A phenylalanine in a helix, with aliphatic side chains on one hand and charged ones on the other, marks the site considered here on the YfiT family bacillithiol transferase from Flavobacteriaceae. The binder is a nanobody. All structures and effects on binding described below are computed estimates, and none has been measured.

Target sequence: MLKILITKLDTPYRPEGWPIRQVVHHISDSHYNSYTRFKWAMTEDNPVIKVYNENAWSQQHDYNAPIENSLLHIKVIHAKLVHFVKGLTFEDLKRTFIHPDGNETVALNENSGIYAWHSNHHFAHIERLLKKNEW

Starting nanobody: QVQLVETGGGSVQAGDSLTLSCAASERISDFSVIGWYRQVPGKEREPVAALITFMDITNYADSVEGRFTISRDNAKNTMYLRMSSLKPEDTAVYYCAALGSRRGSGVYEYWGQGTQVTVSS

Folding the sequences together gives this model.
Amino acid sequence: MLKILITKLDTPYRPEGWPIRQVVHHISDSHYNSYTRFKWAMTEDNPVIKVYNENAWSQQHDYNAPIENSLLHIKVIHAKLVHFVKGLTFEDLKRTFIHPDGNETVALNENSGIYAWHSNHHFAHIERLLKKNEW
Amino acid sequence: QVQLVETGGGSVQAGDSLTLSCAASERISDFSVIGWYRQVPGKEREPVAALITFMDITNYADSVEGRFTISRDNAKNTMYLRMSSLKPEDTAVYYCAALGSRRGSGVYEYWGQGTQVTVSS
Repeated sequence: MLKILITKLDTPYRPEGWPIRQVVHHISDSHYNSYTRFKWAMTEDNPVIKVYNENAWSQQHDYNAPIENSLLHIKVIHAKLVHFVKGLTFEDLKRTFIHPDGNETVALNENSGIYAWHSNHHFAHIERLLKKNEW
Repeated sequence: QVQLVETGGGSVQAGDSLTLSCAASERISDFSVIGWYRQVPGKEREPVAALITFMDITNYADSVEGRFTISRDNAKNTMYLRMSSLKPEDTAVYYCAALGSRRGSGVYEYWGQGTQVTVSS
């Protein structure tokens, strides 16, 4: 799967969707942003987090790069996040941050589901593309 | 209304093992966190174990780490606390608990009625 994925990086993961290369870099950026939100909610009182413009980030020149550093970053950030969350108590997981889009309060227990869904969502799209093209 | 029902409590001797069960009236995979608390009469409830379901991460109180294990069976809609190497200080009423969230409404806590565990020396 990974060898085939590397040779097909500029293929859109769906019609009019991002190339697979950009999806991989996006997952890397989203993992690190999610990690920081956990840290901010544990270190500040209900902080307002900085949202990021995913489309603008994906249009930067570094999204044309090889995916190896982003794959490594995803792995390392995930490991660090798992280690951090493993130390959180029931009460810690009720701590919140504010998402400025709509001024929405998000608890860390909810953020763990958002993180898991986002990762699975993008992987599922890539997996469907590989199956559809018999790659 | 979510219902959590503990079973499996009882009296045992120090060094024994005991497994508590908690059956949920809704799918436990829909809760973001499930866990166990315990309470000695006259003291506050204290956390024992938790499972962050979406990430499959467990944590434990220092006093039980290495001796207790939280687990779940989604098909049976049940969570468990396996307690080994029990000590008299583990004597308490054990409660299962769950956290859910609803966007815009915050965090919801659900609690069972409790089951007694008594450990004799």

Residues are numbered sequentially along each chain, not by an antibody convention. At the start, target Phe90 is surrounded by binder Val33 (CDR1), Tyr37 (framework), and Ala97 and Leu99 (CDR3). CDR2 lies against target Leu81, Val82 and Val85, while CDR3 reaches target Lys94, Glu104 and Glu110. Every substitution is made in the nanobody, on the running best, which is initially the starting design.

Combining Ile52 to Val, Leu99 to Phe and Gly100 to Trp is likely a setback. In the running best, Ile52 of CDR2 rests on target Val85 and Leu93. In CDR3, Leu99 lies against target Phe90 and Lys94, and Gly100 grazes target Asn109. The variant cannot be placed reliably, so its contacts are unknown, but valine may leave a gap while the aromatic rings crowd CDR3.

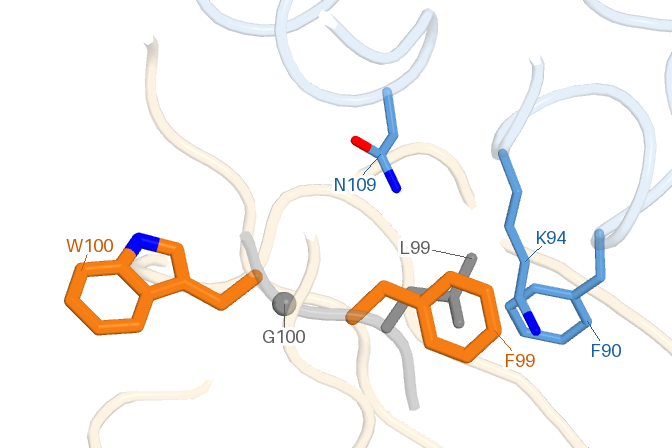
Leu99 to Phe and Gly100 to Trp with target Phe90, Lys94 and Asn109, showing old side chains in gray, new ones in orange and target residues in blue. The close-ups each come from a single predicted structure, whose polar contacts are dashed; a bond that most other predictions lack is treated as absent in the text.

Against the target, the variant with Ile57 to Gln and Asn59 to Ser, both in CDR2, is predicted to perform far worse than the running best. Ile57 covers target Val82, Val85 and Lys86, and Asn59 hydrogen-bonds to the backbone of target Leu88. No dependable pose emerges. Glutamine presumably suits the nonpolar valines poorly, and serine may be too short to reach the backbone.

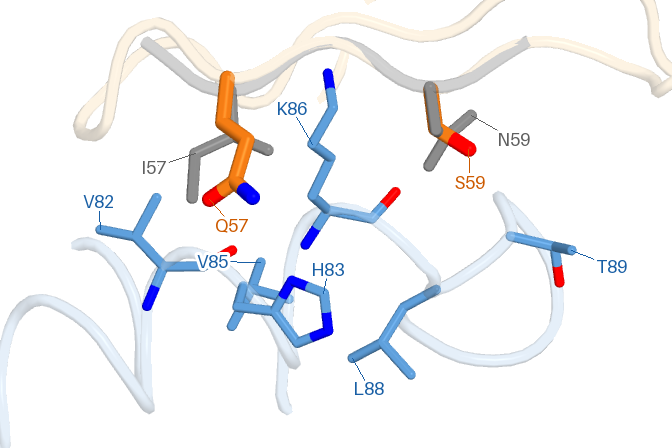
Ile57 to Gln and Asn59 to Ser, laid onto the earlier pose, with target Val82, Val85, Lys86 and Leu88.

Given Met55 to Tyr in CDR2 and Val107 to Ser in CDR3, the model would expect diminished binding. Met55 sits among target Leu81, Val85, Ser112 and Tyr115, whereas Val107 touches target Lys94. The new arrangement is uncertain, but a rigid ring may fit badly where flexible methionine can adapt to its neighbours.

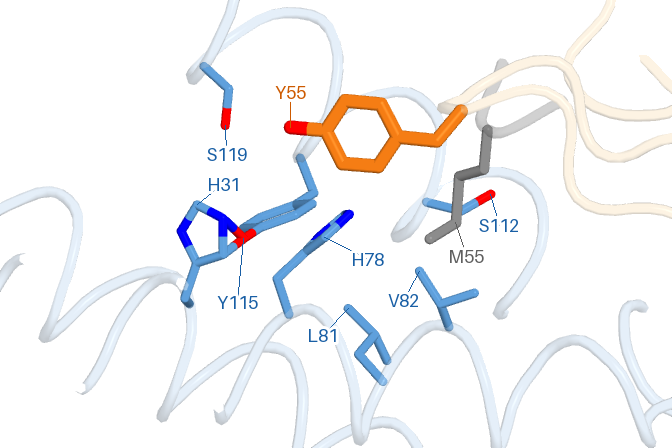
Met55 to Tyr with target Leu81, Val82, Ser112 and Tyr115.

Together, Val33 to Tyr, Ile57 to Trp and Leu99 to Trp are likely a major setback. Val33 meets target Phe90 and Leu93, Leu99 shares that phenylalanine, and Ile57 covers the target's valines. The substitutions put a large aromatic group in each CDR, and the prediction settles on no reliable complex. These already occupied positions may lack room for so much bulk.

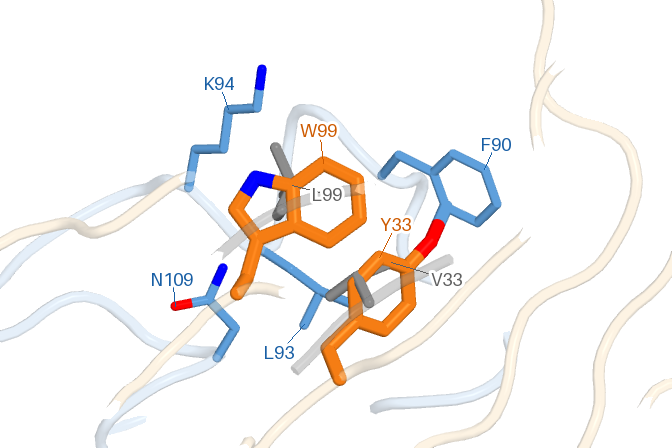
Leu99 to Trp and Val33 to Tyr with target Phe90, Leu93, Lys94 and Asn109.

The variant with Ser32 to His and Ile52 to Gln is predicted to perform worse than the running best. Ser32 in CDR1 hydrogen-bonds to target Asn109, and Ile52 makes nonpolar contact with target Val85 and Leu93. Without a trustworthy pose, the cause can only be inferred: histidine may disturb the hydrogen bond, or glutamine may bury an amide that finds no partner.

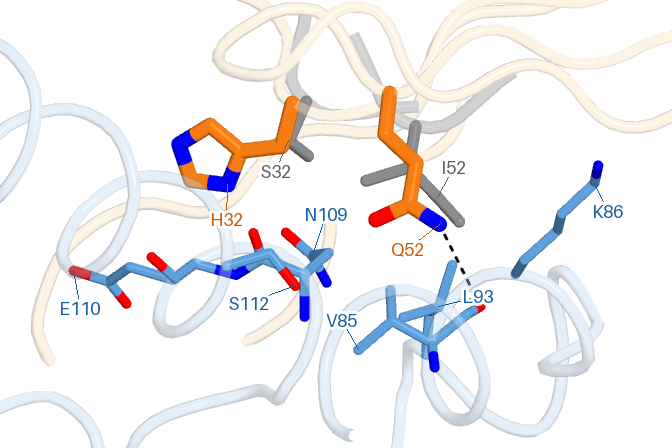
Ser32 to His and Ile52 to Gln with target Val85, Leu93 and Asn109.

Given Ser32 to Arg and Leu99 to Ile, the model would expect essentially unaltered binding. Arg32 trades the hydrogen bond to target Asn109 for one to the backbone of target Arg95, while lying against target Ala107 and Asn109. Ile99 keeps target Phe90 and Lys94 and adds Leu93. The pose shifts: binder Phe54 exchanges target Gly113 for Phe38, binder Met55 leaves target Ser112, and binder Thr58 loses its backbone hydrogen bond to target Lys86. Gains and losses appear to cancel, and neither substitution is kept.

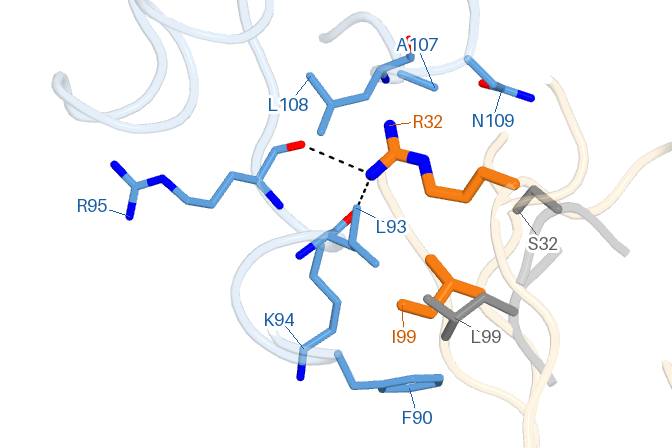
Ser32 to Arg and Leu99 to Ile with target Phe90, Leu93, Lys94, Arg95, Ala107 and Asn109.

Pairing Gly35 to Leu with Arg103 to Asn is likely a large setback. Gly35 in CDR1 lies just within reach of target Phe90, and Arg103 in CDR3 forms a salt bridge with target Glu104. The variant's placement is unresolved. Leucine may intrude on the space the target's ring needs, and neutral asparagine cannot preserve the charge pair.

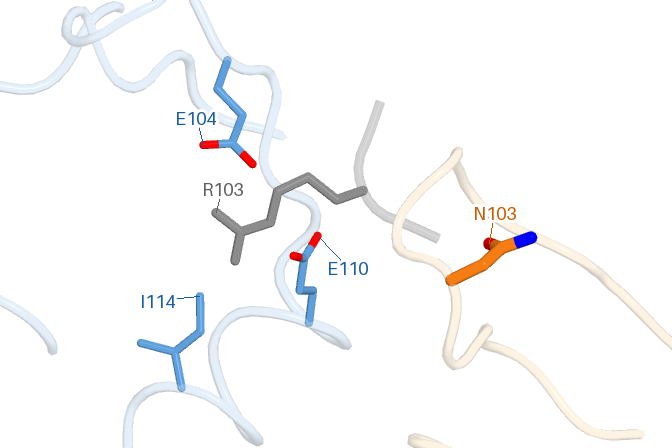
Arg103 to Asn, laid onto the earlier pose, with target Glu104, Glu110 and Ile114.

Against the target, the variant with Thr58 to Lys and Ala97 to Ser is computed to perform worse than the running best. Thr58 in CDR2 makes a backbone hydrogen bond to target Lys86, and Ala97 touches target Phe90. The new contacts cannot be assigned, but lysine may be repelled by target Lys86, and a hydroxyl may be unwelcome beside the nonpolar ring.

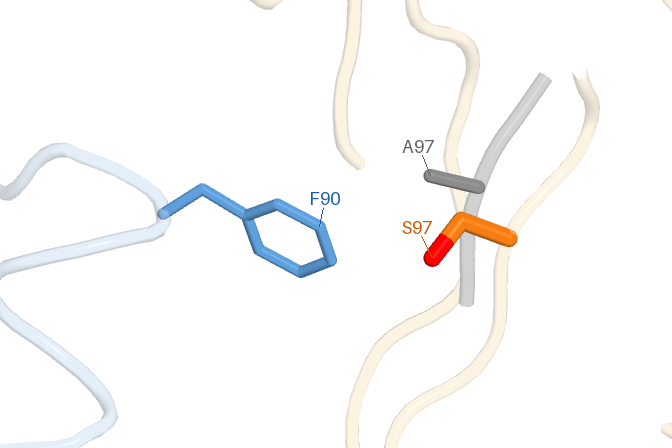
Ala97 to Ser with target Phe90.

Given Asn59 to Thr, Ala97 to Val and Val107 to Lys, the model would expect improved binding. Thr59 rests on target Lys86 in place of the earlier hydrogen bond to target Leu88. Val97 retains target Phe90, perhaps filling the adjacent space better, while Lys107 gives up target Lys94 and has no steady partner. Elsewhere, binder Gly106 gains backbone hydrogen bonds to target Asn109 and Glu110, although binder Ile52 loses target Val85 and binder Thr58 loses its bond to target Lys86. The benefit cannot be assigned to one substitution, and all three pass into the new running best.

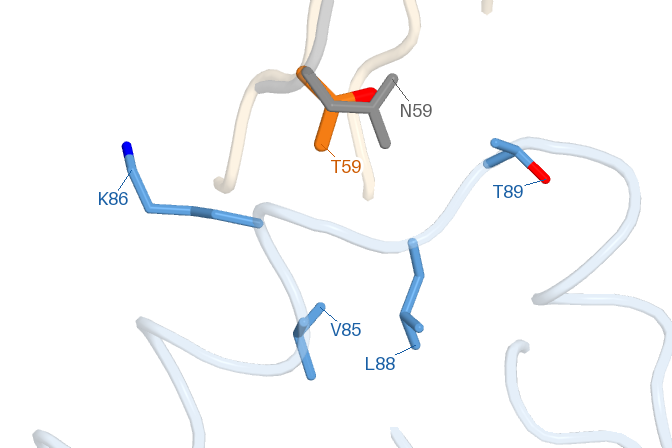
Asn59 to Thr with target Val85, Lys86, Leu88 and Thr89.

Met55 to Tyr together with Glu109 to Ser is likely a severe setback. Binder Glu109, in CDR3, forms a salt bridge with target Lys94 but also sits near the like charge of target Glu91. Serine would remove both attraction and repulsion, and tyrosine may again fit poorly by target Leu81 and Tyr115. No credible pose is available to separate these effects.

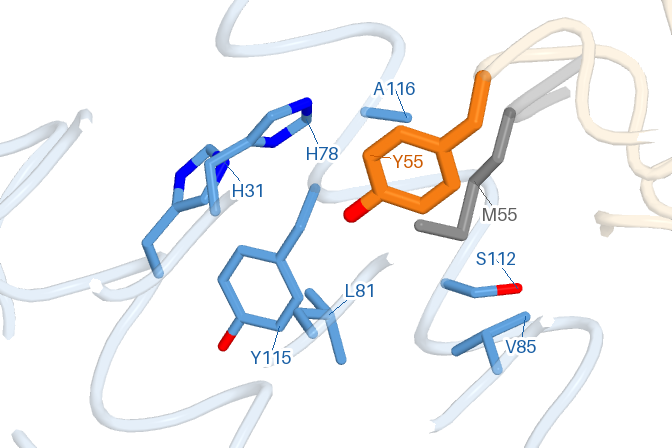
Met55 to Tyr with target Leu81, Val85, Ser112 and Tyr115.

The variant with Ser32 to Asn and Thr53 to Ile is predicted to perform better than the running best. Asn32 preserves serine's hydrogen bonding and close contact with target Asn109, plausibly because amides pair well as donors and acceptors. Binder position 53, in CDR2, has no steady contact before or after. Framework Pro47 now touches target Thr89, and binder Glu109 settles against target Lys94. The contacts at the substituted positions do not clearly explain the gain. Both substitutions are carried forward.

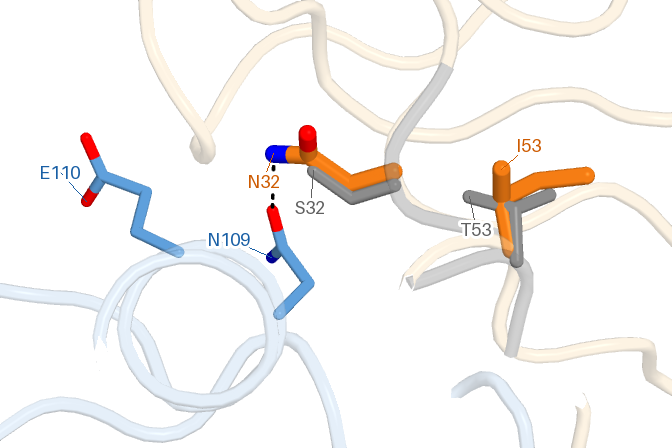
Ser32 to Asn and Thr53 to Ile with target Asn109 and Glu110.

With Phe54 to Gln in CDR2 and Gly100 to Leu in CDR3, the model would expect stronger binding. Gln54 lies on target Gly113 as phenylalanine did, and Leu100 has no lasting contact where glycine brushed target Asn109. Binder Tyr37 gains a hydrogen bond to target Lys94, binder Ser101 gains one to target Glu110, and binder Pro47 reaches target Phe90. In exchange, binder Leu99 and Glu109 lose packing against target Leu93 and Lys94, respectively, and binder Gly106 loses its bond to target Asn109. The effect may therefore be indirect. Both substitutions join the running best.

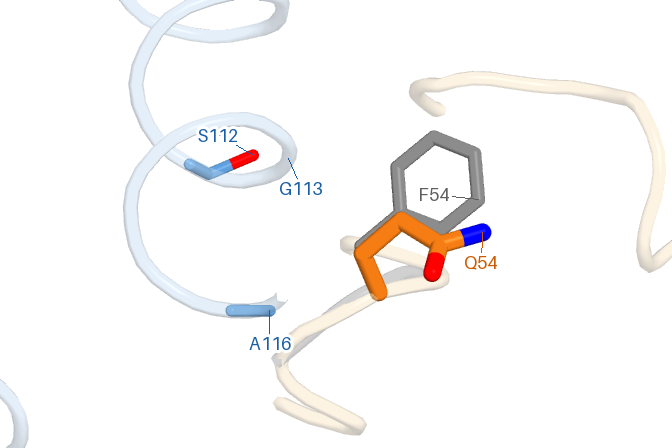
Phe54 to Gln with target Ser112, Gly113 and Ala116.

The combination of Ile34 to Phe, Val97 to Met and Ser101 to Tyr is likely a major setback. Ile34 in CDR1 only skims target Phe90, Val97 sits against it, and Ser101 in CDR3 hydrogen-bonds to target Glu110. The resulting complex is too uncertain to interpret, but every replacement is larger, which suggests crowding around the ring or disruption of the serine's bond.

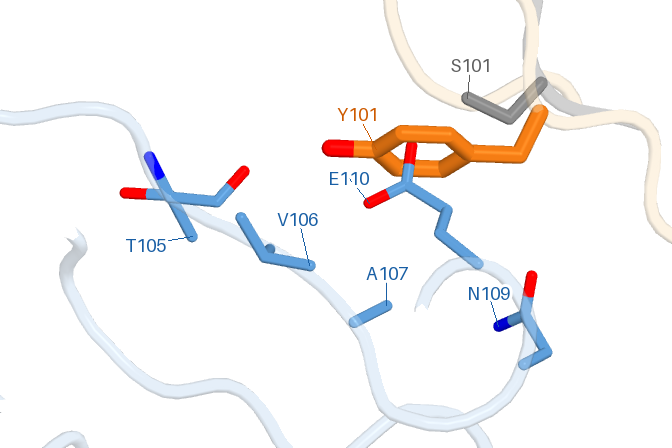
Ser101 to Tyr, laid onto the earlier pose, with target Thr105, Ala107, Asn109 and Glu110.

Against the target, the variant with Asn32 to His, Thr59 to Leu and Leu99 to Val is predicted to perform far worse than the running best. In that design, Asn32 and Thr59 hydrogen-bond to the backbones of target Asn109 and Leu88, respectively, and Leu99 spans target Phe90, Lys94 and Asn109. The variant has no well-defined placement. A leucine side chain cannot hydrogen-bond, histidine differs from asparagine in geometry, and valine has less reach, so each could contribute.

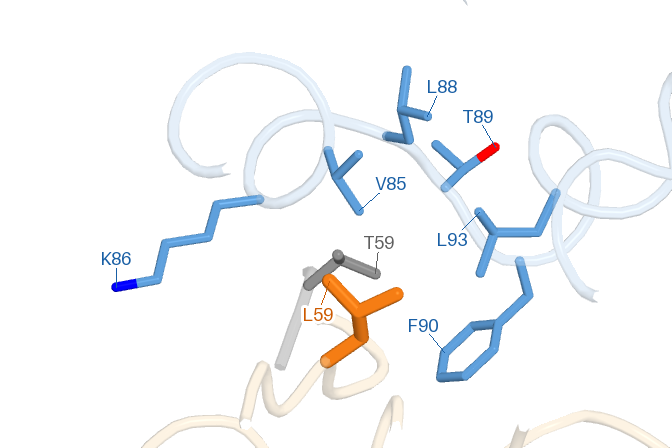
Thr59 to Leu with target Val85, Lys86, Leu88 and Phe90.

Given Asn32 to Arg and Thr58 to Gly, the model would expect weaker binding. Arg32 lies along target Asn109 and Glu110 but lacks asparagine's hydrogen bond, while Gly58, like threonine, hardly meets target Lys86. Binder Tyr37 loses hydrogen bonds to target Lys94 and the Glu91 backbone, binder Pro47 leaves target Phe90, and binder Glu109 approaches the like charge of target Glu91. These distant changes suggest a less favorable seating of the framework, and the running best stands.

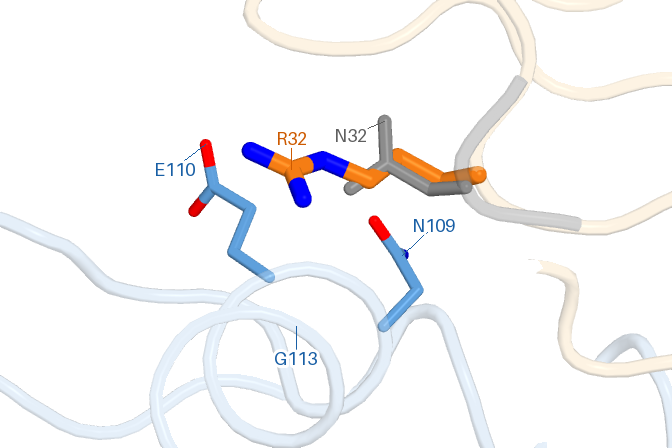
Asn32 to Arg with target Asn109, Glu110 and Gly113.

Gly35 to Leu with Met55 to Ile is likely a large setback. Gly35 borders target Phe90, and Met55 fits among target Leu81, Ser112 and Tyr115. The new contacts are undetermined. Leucine may obstruct the target's ring, and isoleucine, although hydrophobic, branches near the backbone and may not reach as far as methionine.

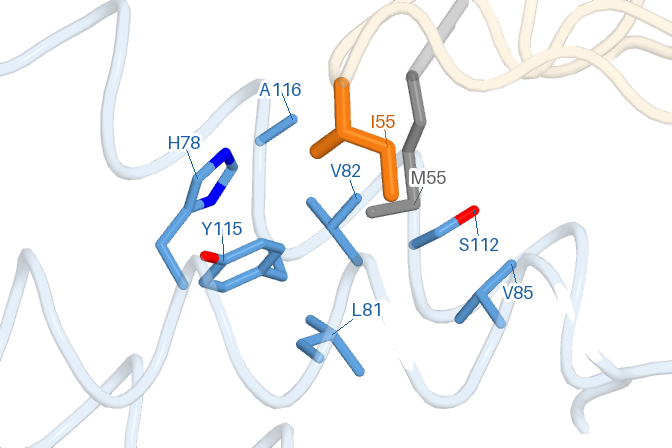
Met55 to Ile with target Leu81, Val85, Ser112 and Tyr115.

The best design overall carries Ser32 to Asn, Thr53 to Ile, Phe54 to Gln, Asn59 to Thr, Ala97 to Val, Gly100 to Leu and Val107 to Lys. It is predicted to perform far better than the starting nanobody, with moderate confidence in the modelled interface.

Final nanobody: QVQLVETGGGSVQAGDSLTLSCAASERISDFNVIGWYRQVPGKEREPVAALIIQMDITTYADSVEGRFTISRDNAKNTMYLRMSSLKPEDTAVYYCVALLSRRGSGKYEYWGQGTQVTVSS

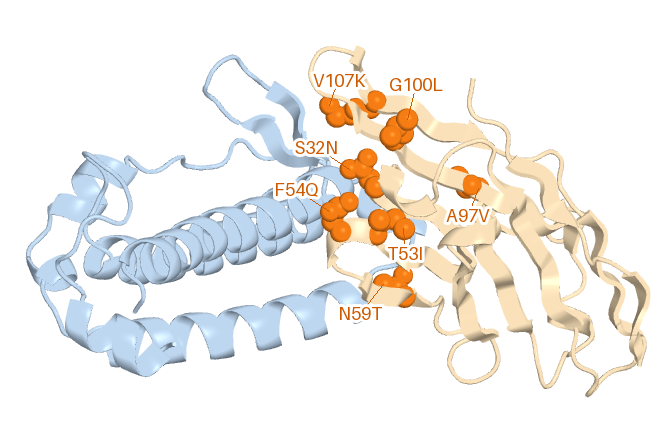
The final complex, with the target in pale blue, the binder in pale orange and side chains that differ from the start as orange spheres.

The predictions favor a binder that encloses target Phe90 with modestly sized nonpolar side chains, here Val33, Pro47, Ala50, Val97 and Leu99, together with the ring of Tyr37 and a glycine at position 35. In CDR2, they favor Ile52 against target Leu93, flexible Met55 between target Leu81 and Tyr115, and Ile57 over target Val82 and Val85.

Around this core, the preferred side chains are polar and have specific partners. Binder Asn32 and Thr59 hydrogen-bond to the target backbone at Asn109 and Leu88, binder Tyr37 to target Glu91 and Lys94, and binder Ser101 to target Glu110. In the final model, salt bridges join binder Lys107 to target Glu110 and binder Glu109 to target Lys94.

Because every variant combines substitutions, advice on single positions remains an inference. The predictions disfavor variants with aromatic bulk at binder positions 33, 57 or 99, leucine at 35, tyrosine or isoleucine at 55, or polar groups at 52, 57 or 97. They favor a close, mostly aliphatic fit around target Phe90, bordered by short hydrogen-bonding side chains and complementary charges.